# Designing a minibinder against a bacterial DUF2283 protein

Our target was a bacterial protein containing a DUF2283 domain. The site comprised a strand, the loops at either end of it, and a helical stretch with its adjoining loop. We started from a 69-residue minibinder.

Target sequence: MSPRKQPIGFEISTSARDDGTIEAVYIYFAHKPVASTREIKGDALLADFDAQGNIIGFEILAPVKFSDILDLVEPPRRAPFEKFVRQAAPPSLVHA

Starting binder: NIPRIYIDGEGMTMEELIAEAERLAREWAEENGGPYEVRYKWDADTNPLEITIIDADGNIIVLFDTVVQ

Predicted starting complex, target first:
Amino acid sequence: MSPRKQPIGFEISTSARDDGTIEAVYIYFAHKPVASTREIKGDALLADFDAQGNIIGFEILAPVKFSDILDLVEPPRRAPFEKFVRQAAPPSLVHA
Amino acid sequence: NIPRIYIDGEGMTMEELIAEAERLAREWAEENGGPYEVRYKWDADTNPLEITIIDADGNIIVLFDTVVQ
């Protein structure tokens, strides 16, 4: 029996007000219930964890640098995470 | 849960698709008001990119679905 392959996929959700102002960006790379949330960089960057303590996503509520996020991503996911997030995350909240 | 607009993104890069989705969302918001959400879903193993624009009531406004190179 082959080992079960972990999918490498991402979802980014950008929330905007009626004037187009970006309020928040959410990035998830596992469809698991959030068991806890931890402040990584004040209230600007939060990390979401499953019940086993694995990181499953980020909540970005104020401007952060991309480097603040990438180091928290598991090594096998980093390259595809960087490719996707650098293109899809709004630059007003996620700086290169 | 029925799409109001479906836009075929064939031949577009990921960057072009994201830019087009942001433009459509802004144009829609200028005409209709209200908060909105843009969701980008990408599978790195098979490279499908799905883009959904969702209004405050949960109605899907724009959907792109393509394989990105």

Every structure and outcome you will meet here is a model's prediction, plausible but never verified by experiment.

The binder's first strand lay alongside the target's, with backbone hydrogen bonds spanning target Ile8 to Ala16. Its first helix rested against target Phe84, Gln87 and Ala88. Each candidate was made from the running best, and its edits were carried forward only if it was predicted to be better.

## Candidate 1

We began with I18Y, A29K, G34K and E37S, which together were probably far looser than the running best. The model could not place this binder reliably. Binder Ile18 had packed against target Gln87 and Ala88, and binder Glu37 had hydrogen-bonded to target Ser13, while the other two positions only grazed the target. Tyrosine may have crowded the helix contact, but four simultaneous edits left the cause open.

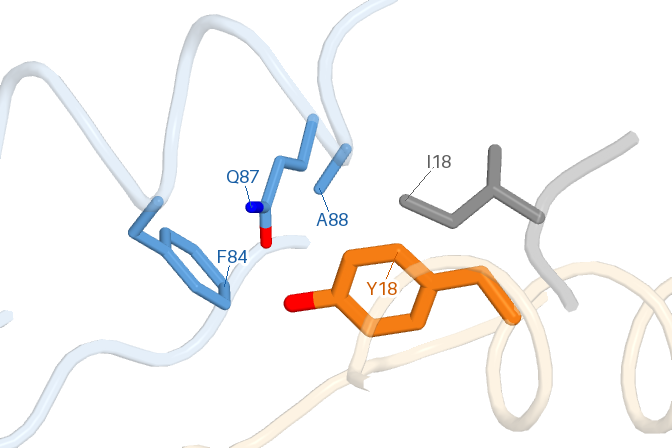
I18Y near target Phe84, Gln87 and Ala88, with the old side chain gray, the new one orange and target residues blue. Dashes in these pictures mark polar contacts in a single prediction; the text follows the consensus of the predictions, so the two can differ.

## Candidate 2

Taken together, R39V, Y40E and D43P appeared to disfavor binding strongly. No trustworthy complex emerged. All three sat in the binder's first strand, where Tyr40 had packed against target Ile12, Phe84 and Ala88 and the others made only glancing contact. Glutamate would bring charge to that greasy patch, and proline, lacking a backbone NH, might disrupt the strand.

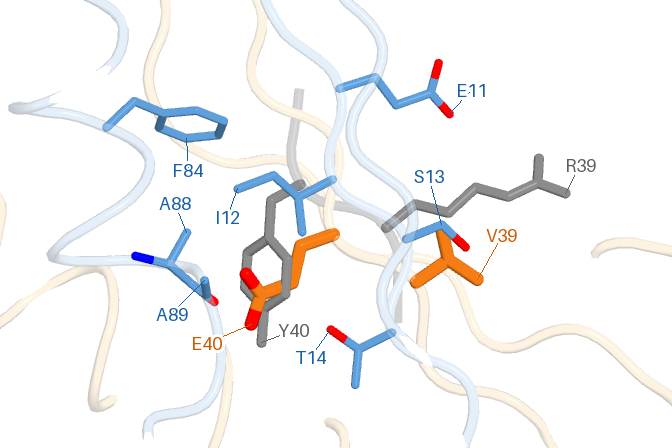
Y40E and R39V, overlaid on the earlier pose, near target Glu11, Ile12, Ser13 and Phe84.

## Candidate 3

Against the target, the Y36Q variant was predicted to perform worse than the running best. Its position became uncertain. Binder Tyr36 had both paired its backbone with target Ala16 and packed against it. Glutamine offers the same backbone, so I suspect the ring helped secure this end of the strand.

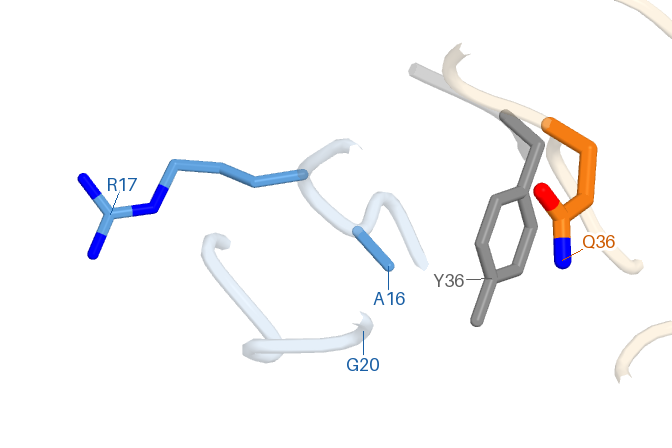
Y36Q near target Ala16, Arg17 and Gly20.

## Candidate 4

The complex bearing Y40W was likely looser than with the running best. The model settled on no convincing arrangement. Tryptophan is aromatic too, but its larger ring may not have fitted where the binder's tyrosine lay, among target Ile12, Phe84 and Ala88.

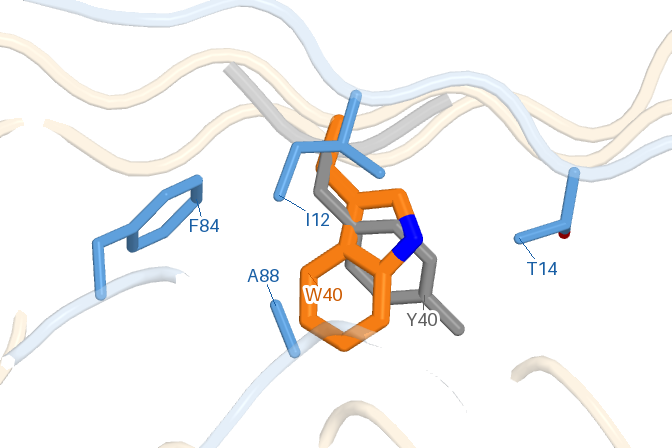
Y40W near target Ile12, Thr14, Phe84 and Ala88.

## Candidate 5

The way I saw it, E37F was a predicted loss for binding. The docking became doubtful. Binder Glu37 had packed against target Ser13 and hydrogen-bonded to it. Phenylalanine's side chain cannot make that bond, which suggested a preference for something polar here.

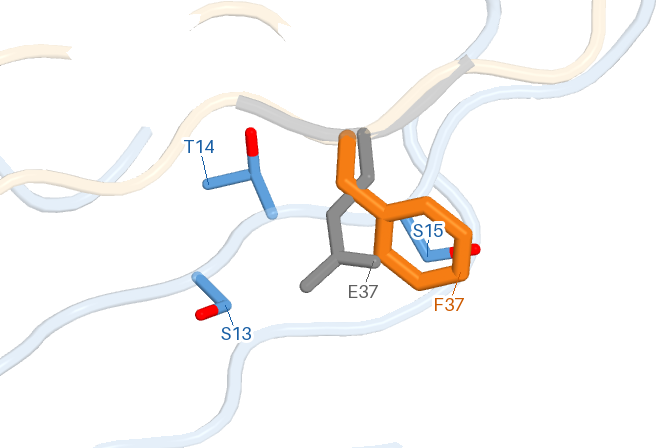
E37F near target Ser13, Thr14 and Ser15.

## Candidate 6

With D45N, the binder likely ranked alongside the running best. Asp45, in a binder loop, had formed a salt bridge with target Lys5, whereas neutral asparagine merely brushed target Gln6 and Pro7. That bridge seemed dispensable, as solvent-exposed ones often are. We kept aspartate.

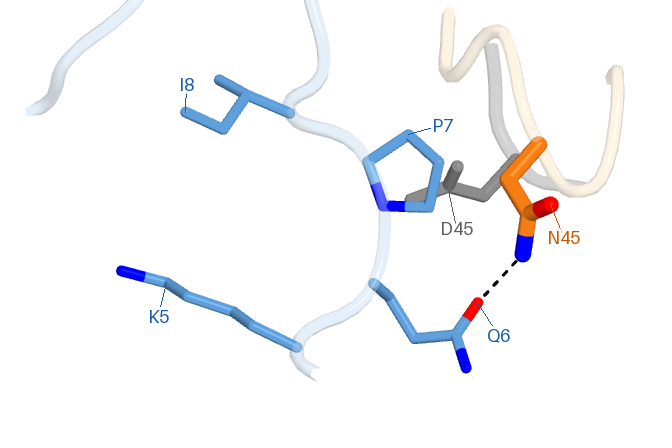
D45N near target Lys5, Gln6, Pro7 and Ile8.

## Candidate 7

Next came M14E, I18M, E37P and Y40H, probably much looser than the running best. No dependable binding geometry was found. Binder Met14, Ile18 and Tyr40 had all packed against the target's helix, and this variant made that surface more polar. It also put proline in the pairing strand, removing the side chain that bonded to target Ser13. Either could have mattered.

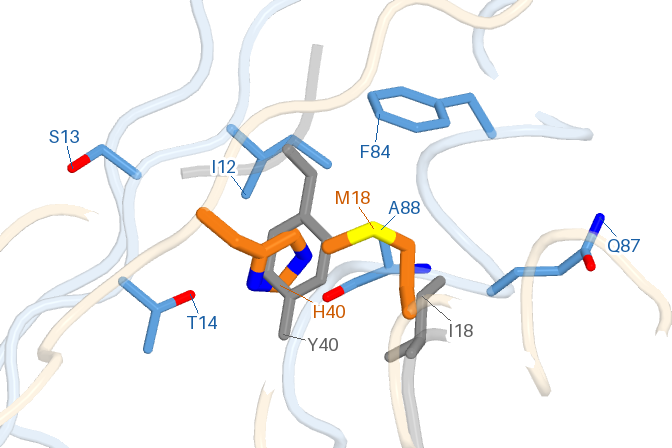
Y40H and I18M, overlaid on the earlier pose, near target Ile12, Phe84, Gln87 and Ala88.

## Candidate 8

Taken on its own, V38I appeared to favor binding, and it entered the running best. This binder strand position kept its backbone hydrogen bond with target Thr14, while neighboring binder Arg39 gained a hydrogen bond to target Ser13. Isoleucine retains valine's strand-friendly branching and adds a carbon, so it may have steadied the strand, though its own contacts did not explain the gain.

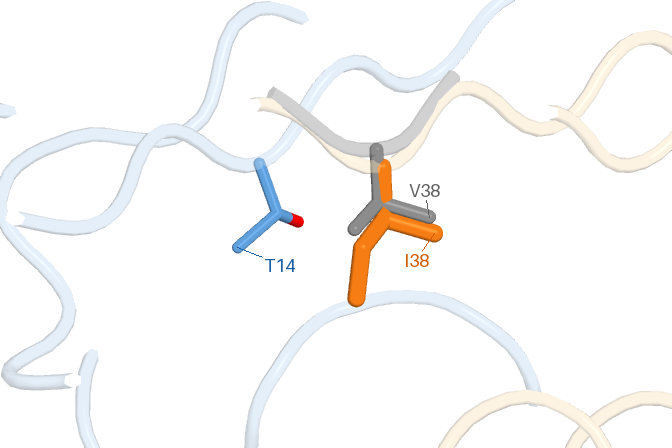
V38I beside target Thr14.

## Candidate 9

The variant with E22D, Y36R and A44D was expected to perform far worse against the target than the running best. The model lost confidence in its placement. Binder Glu22 had hardly reached the target, but Tyr36 and Ala44 held opposite ends of the paired strand. The first had packed on target Ala16, the second on target Ile8 and Pro80. Charges plausibly suited neither nonpolar contact.

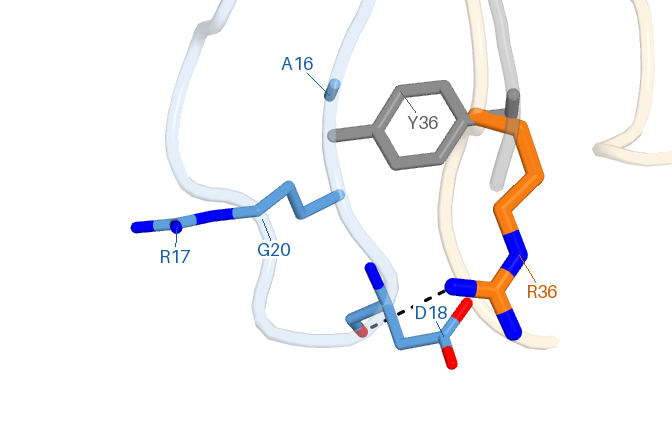
Y36R near target Ala16, Arg17, Asp18 and Gly20.

## Candidate 10

The complex bearing D8E, E22R, A29R and E50R was likely tighter than with the running best, so all four were carried forward. In the binder's helix, Glu22 had only skimmed the target, but Arg22 hydrogen-bonded to the backbone of target Gln87, Ala88 and Ala89. Arginine suits the carbonyls exposed at a helix's end. Binder Arg29 packed against the target's acidic Asp18–Asp19–Gly20 loop, where alanine had made no lasting contact.

Binder positions 8 and 50 stayed clear of the target, and binder Arg39 lost its bond to target Ser13. The helix arginines offered the likeliest explanation, but neither was tested alone.

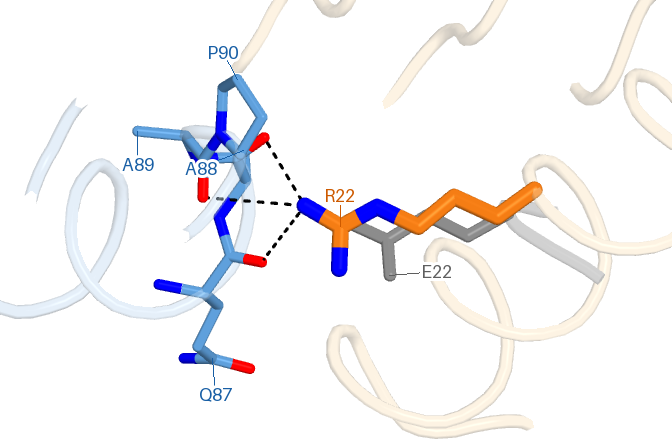
E22R near target Gln87, Ala88, Ala89 and Pro90.

## Candidate 11

As I read it, Y40W on this newer background was a large predicted loss. Binder Trp40 kept the backbone pairing with target Ile12 and the packing on Ala88, but lost tyrosine's packing on target Ile12 and Phe84. Binder Met14 and Glu15 also lost their contacts with target Gln87. The bigger ring may have nudged the two helices apart.

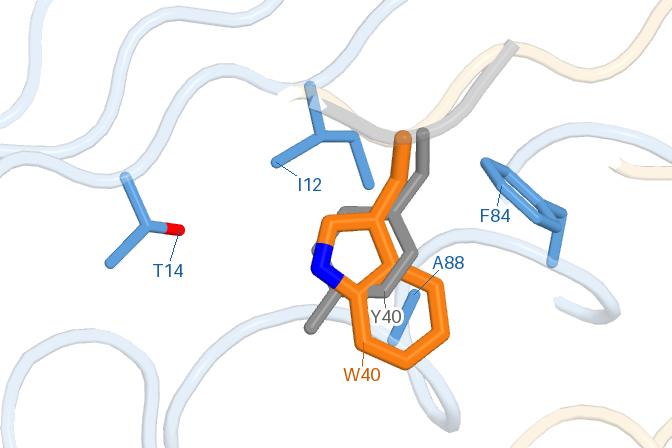
Y40W beside target Ile12, Thr14, Phe84 and Ala88.

## Candidate 12

With I5V, the binder was predicted to rank level with the running best, which stayed unchanged. Neither side chain at this binder loop position made persistent contact with the target, so trimming a carbon presumably mattered little.

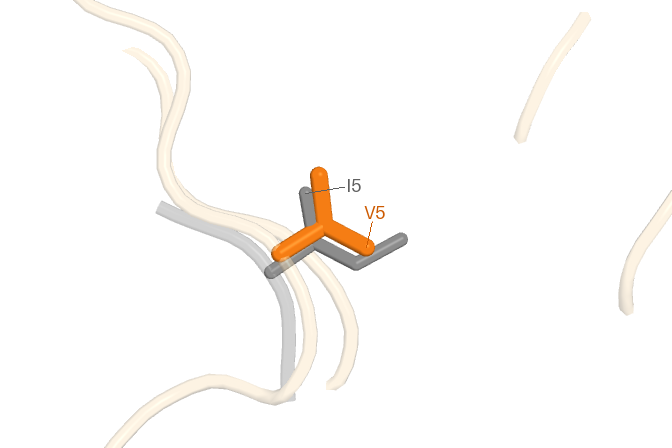
I5V, with no target residue close enough to draw.

## Candidate 13

Then came I7A, R29A, I38V and T52V, a set that was probably looser than the running best. Binder Ala29 gave up arginine's packing on the target's acidic loop, while binder Val38 kept the backbone bond to target Thr14. Binder positions 7 and 52 were off the interface throughout. Undoing two earlier edits could explain the decline, as could changes within the binder's fold.

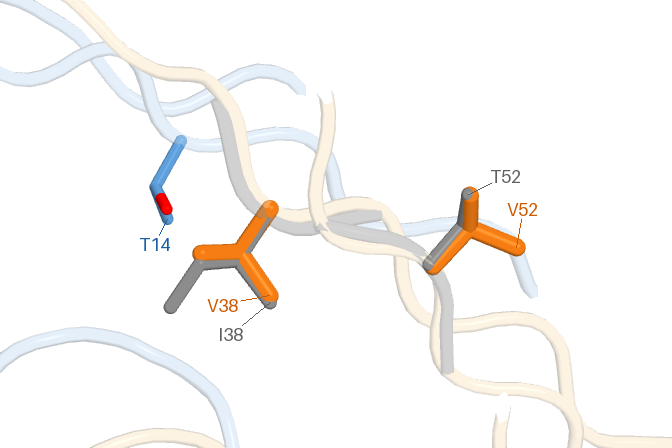
I38V and T52V, with target Thr14 drawn.

## Candidate 14

By itself, P3I appeared to be binding-neutral and was not kept. Near the binder's N-terminus, neither proline nor isoleucine engaged the target, so the added hydrophobic surface had no partner there.

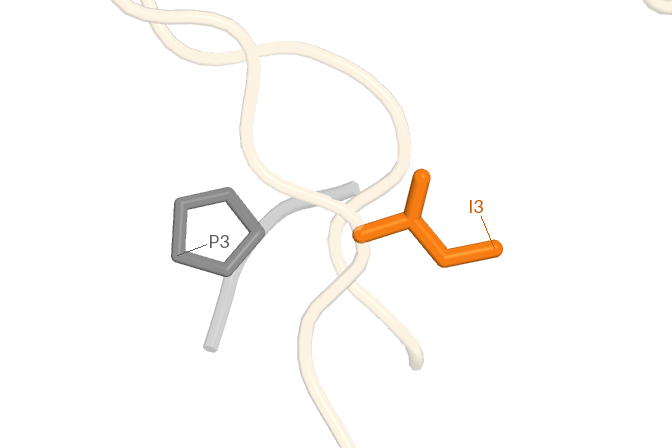
P3I, with no target residue near enough to show.

## Candidate 15

Against the target, the variant with M14Y, R22Y, Y40T and W42I was modelled as performing much worse than the running best. It found no credible docking position. Binder Trp42 had packed against target Phe10, Pro80, Lys83 and Phe84, and binder Met14 and Tyr40 had also leaned on that phenylalanine at 84. Shrinking both strand aromatics probably hollowed out this cluster, though replacing binder Arg22 also removed the side chain capping the target's helix.

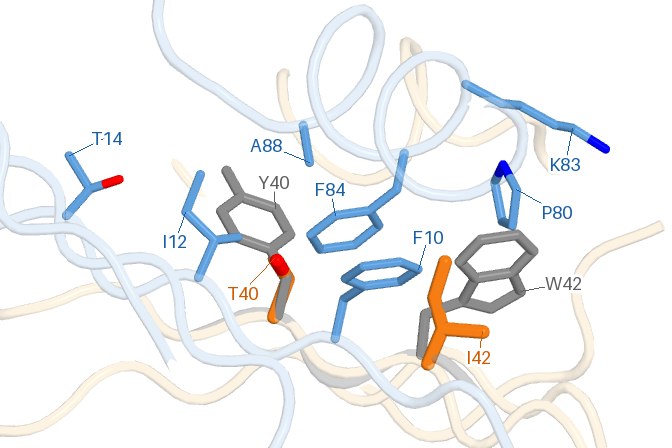
Y40T and W42I near target Phe10, Ile12, Pro80 and Phe84.

## Candidate 16

The complex bearing E15L, R29A and A44I was likely far looser than with the running best. Binder Leu15 preserved the backbone-mediated bond to target Gln87, and binder Ile44 still paired with target Ile8 and packed on Ile8 and Pro80. The clear casualty was binder Arg29's contact with the acidic loop. Yet R29A had accompanied a smaller decline in candidate 13, so the contacts did not fully explain this one.

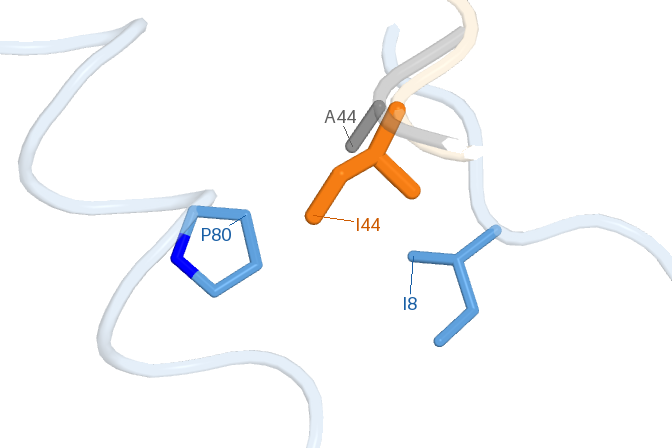
A44I beside target Ile8 and Pro80.

## Candidate 17

To my eye, I18F, K41E, A44V and D45P amounted to a large predicted loss for binding. Binder Glu41 brought a negative charge close to target Glu11. Binder Val44 packed on target Phe10 instead of Ile8 and Pro80, losing the backbone pairing, and binder Pro45 abandoned aspartate's bonds to target Lys5 and Ile8.

Binder Phe18 added contact with target Phe84, but binder Met14 lost it, and binder Glu15 and Arg22 lost bonds to target Gln87 and Ala88, respectively. Repulsion, a frayed strand end and helix crowding were all plausible contributors.

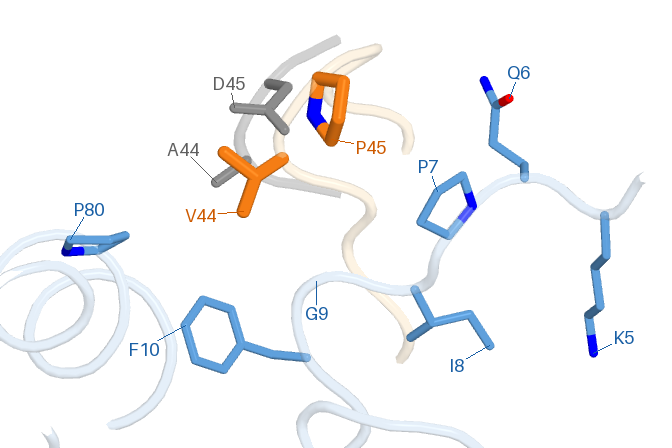
A44V and D45P near target Lys5, Ile8, Phe10 and Pro80.

## Candidate 18

With I5V, K41R and P48R, the binder likely ranked above the running best, and we kept all three. In the binder's strand, Lys41 had made only light contacts, whereas Arg41 formed a salt bridge with target Glu11 and a hydrogen bond to target His31. Arginine's broad guanidinium group can serve two partners at once. Binder Arg39 also regained its bond to target Ser13.

Binder positions 5 and 48 remained off the interface, and I5V alone had looked neutral. I therefore inferred that K41R contributed most, although an indirect effect of P48R remained possible.

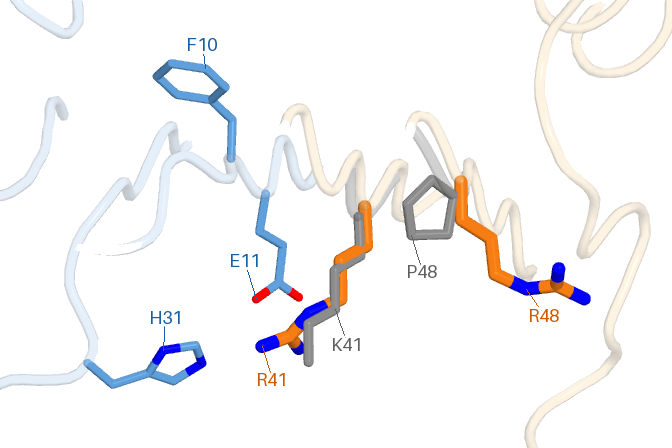
K41R and P48R, with target Phe10, Glu11 and His31 drawn.

## What the predictions favored

Candidate 18 was the overall best, carrying I5V, D8E, E22R, A29R, V38I, K41R, P48R and E50R. It was predicted to bind far better than the start, with a confidently modelled interface.

Final binder: NIPRVYIEGEGMTMEELIAEARRLAREWREENGGPYEIRYRWDADTNRLRITIIDADGNIIVLFDTVVQ

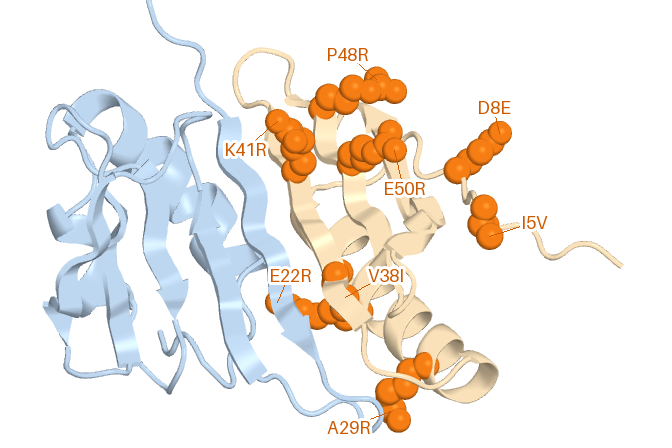
The final complex, with the target pale blue, the binder pale orange and side chains that differ from the start as orange spheres.

The predictions favored an unbroken binder strand, pairing through positions 36, 38, 40, 42 and 44 with target Ala16, Thr14, Ile12, Phe10 and Ile8. Tyrosine was preferred at 36 and 40, and isoleucine over valine at 38. Binder Tyr40, Trp42, Met14, Ile18 and Leu49 supplied hydrophobic packing around target Phe84 and Ala88, while small Ala44 closed the strand's end.

Around that core, the model favored polar partners: binder Glu37 for target Ser13, and binder Arg39 and Arg41 for target Glu11. On the binder's helix, Arg22 met the target's helix end and Arg29 its acidic loop, although both were supported only by combined edits.

The clearest things to avoid were tryptophan at binder position 40, glutamine at 36 and phenylalanine at 37. Combined edits also argued, less directly, against prolines in or beside the pairing strand, charges in the hydrophobic patch, and an acidic side chain facing target Glu11.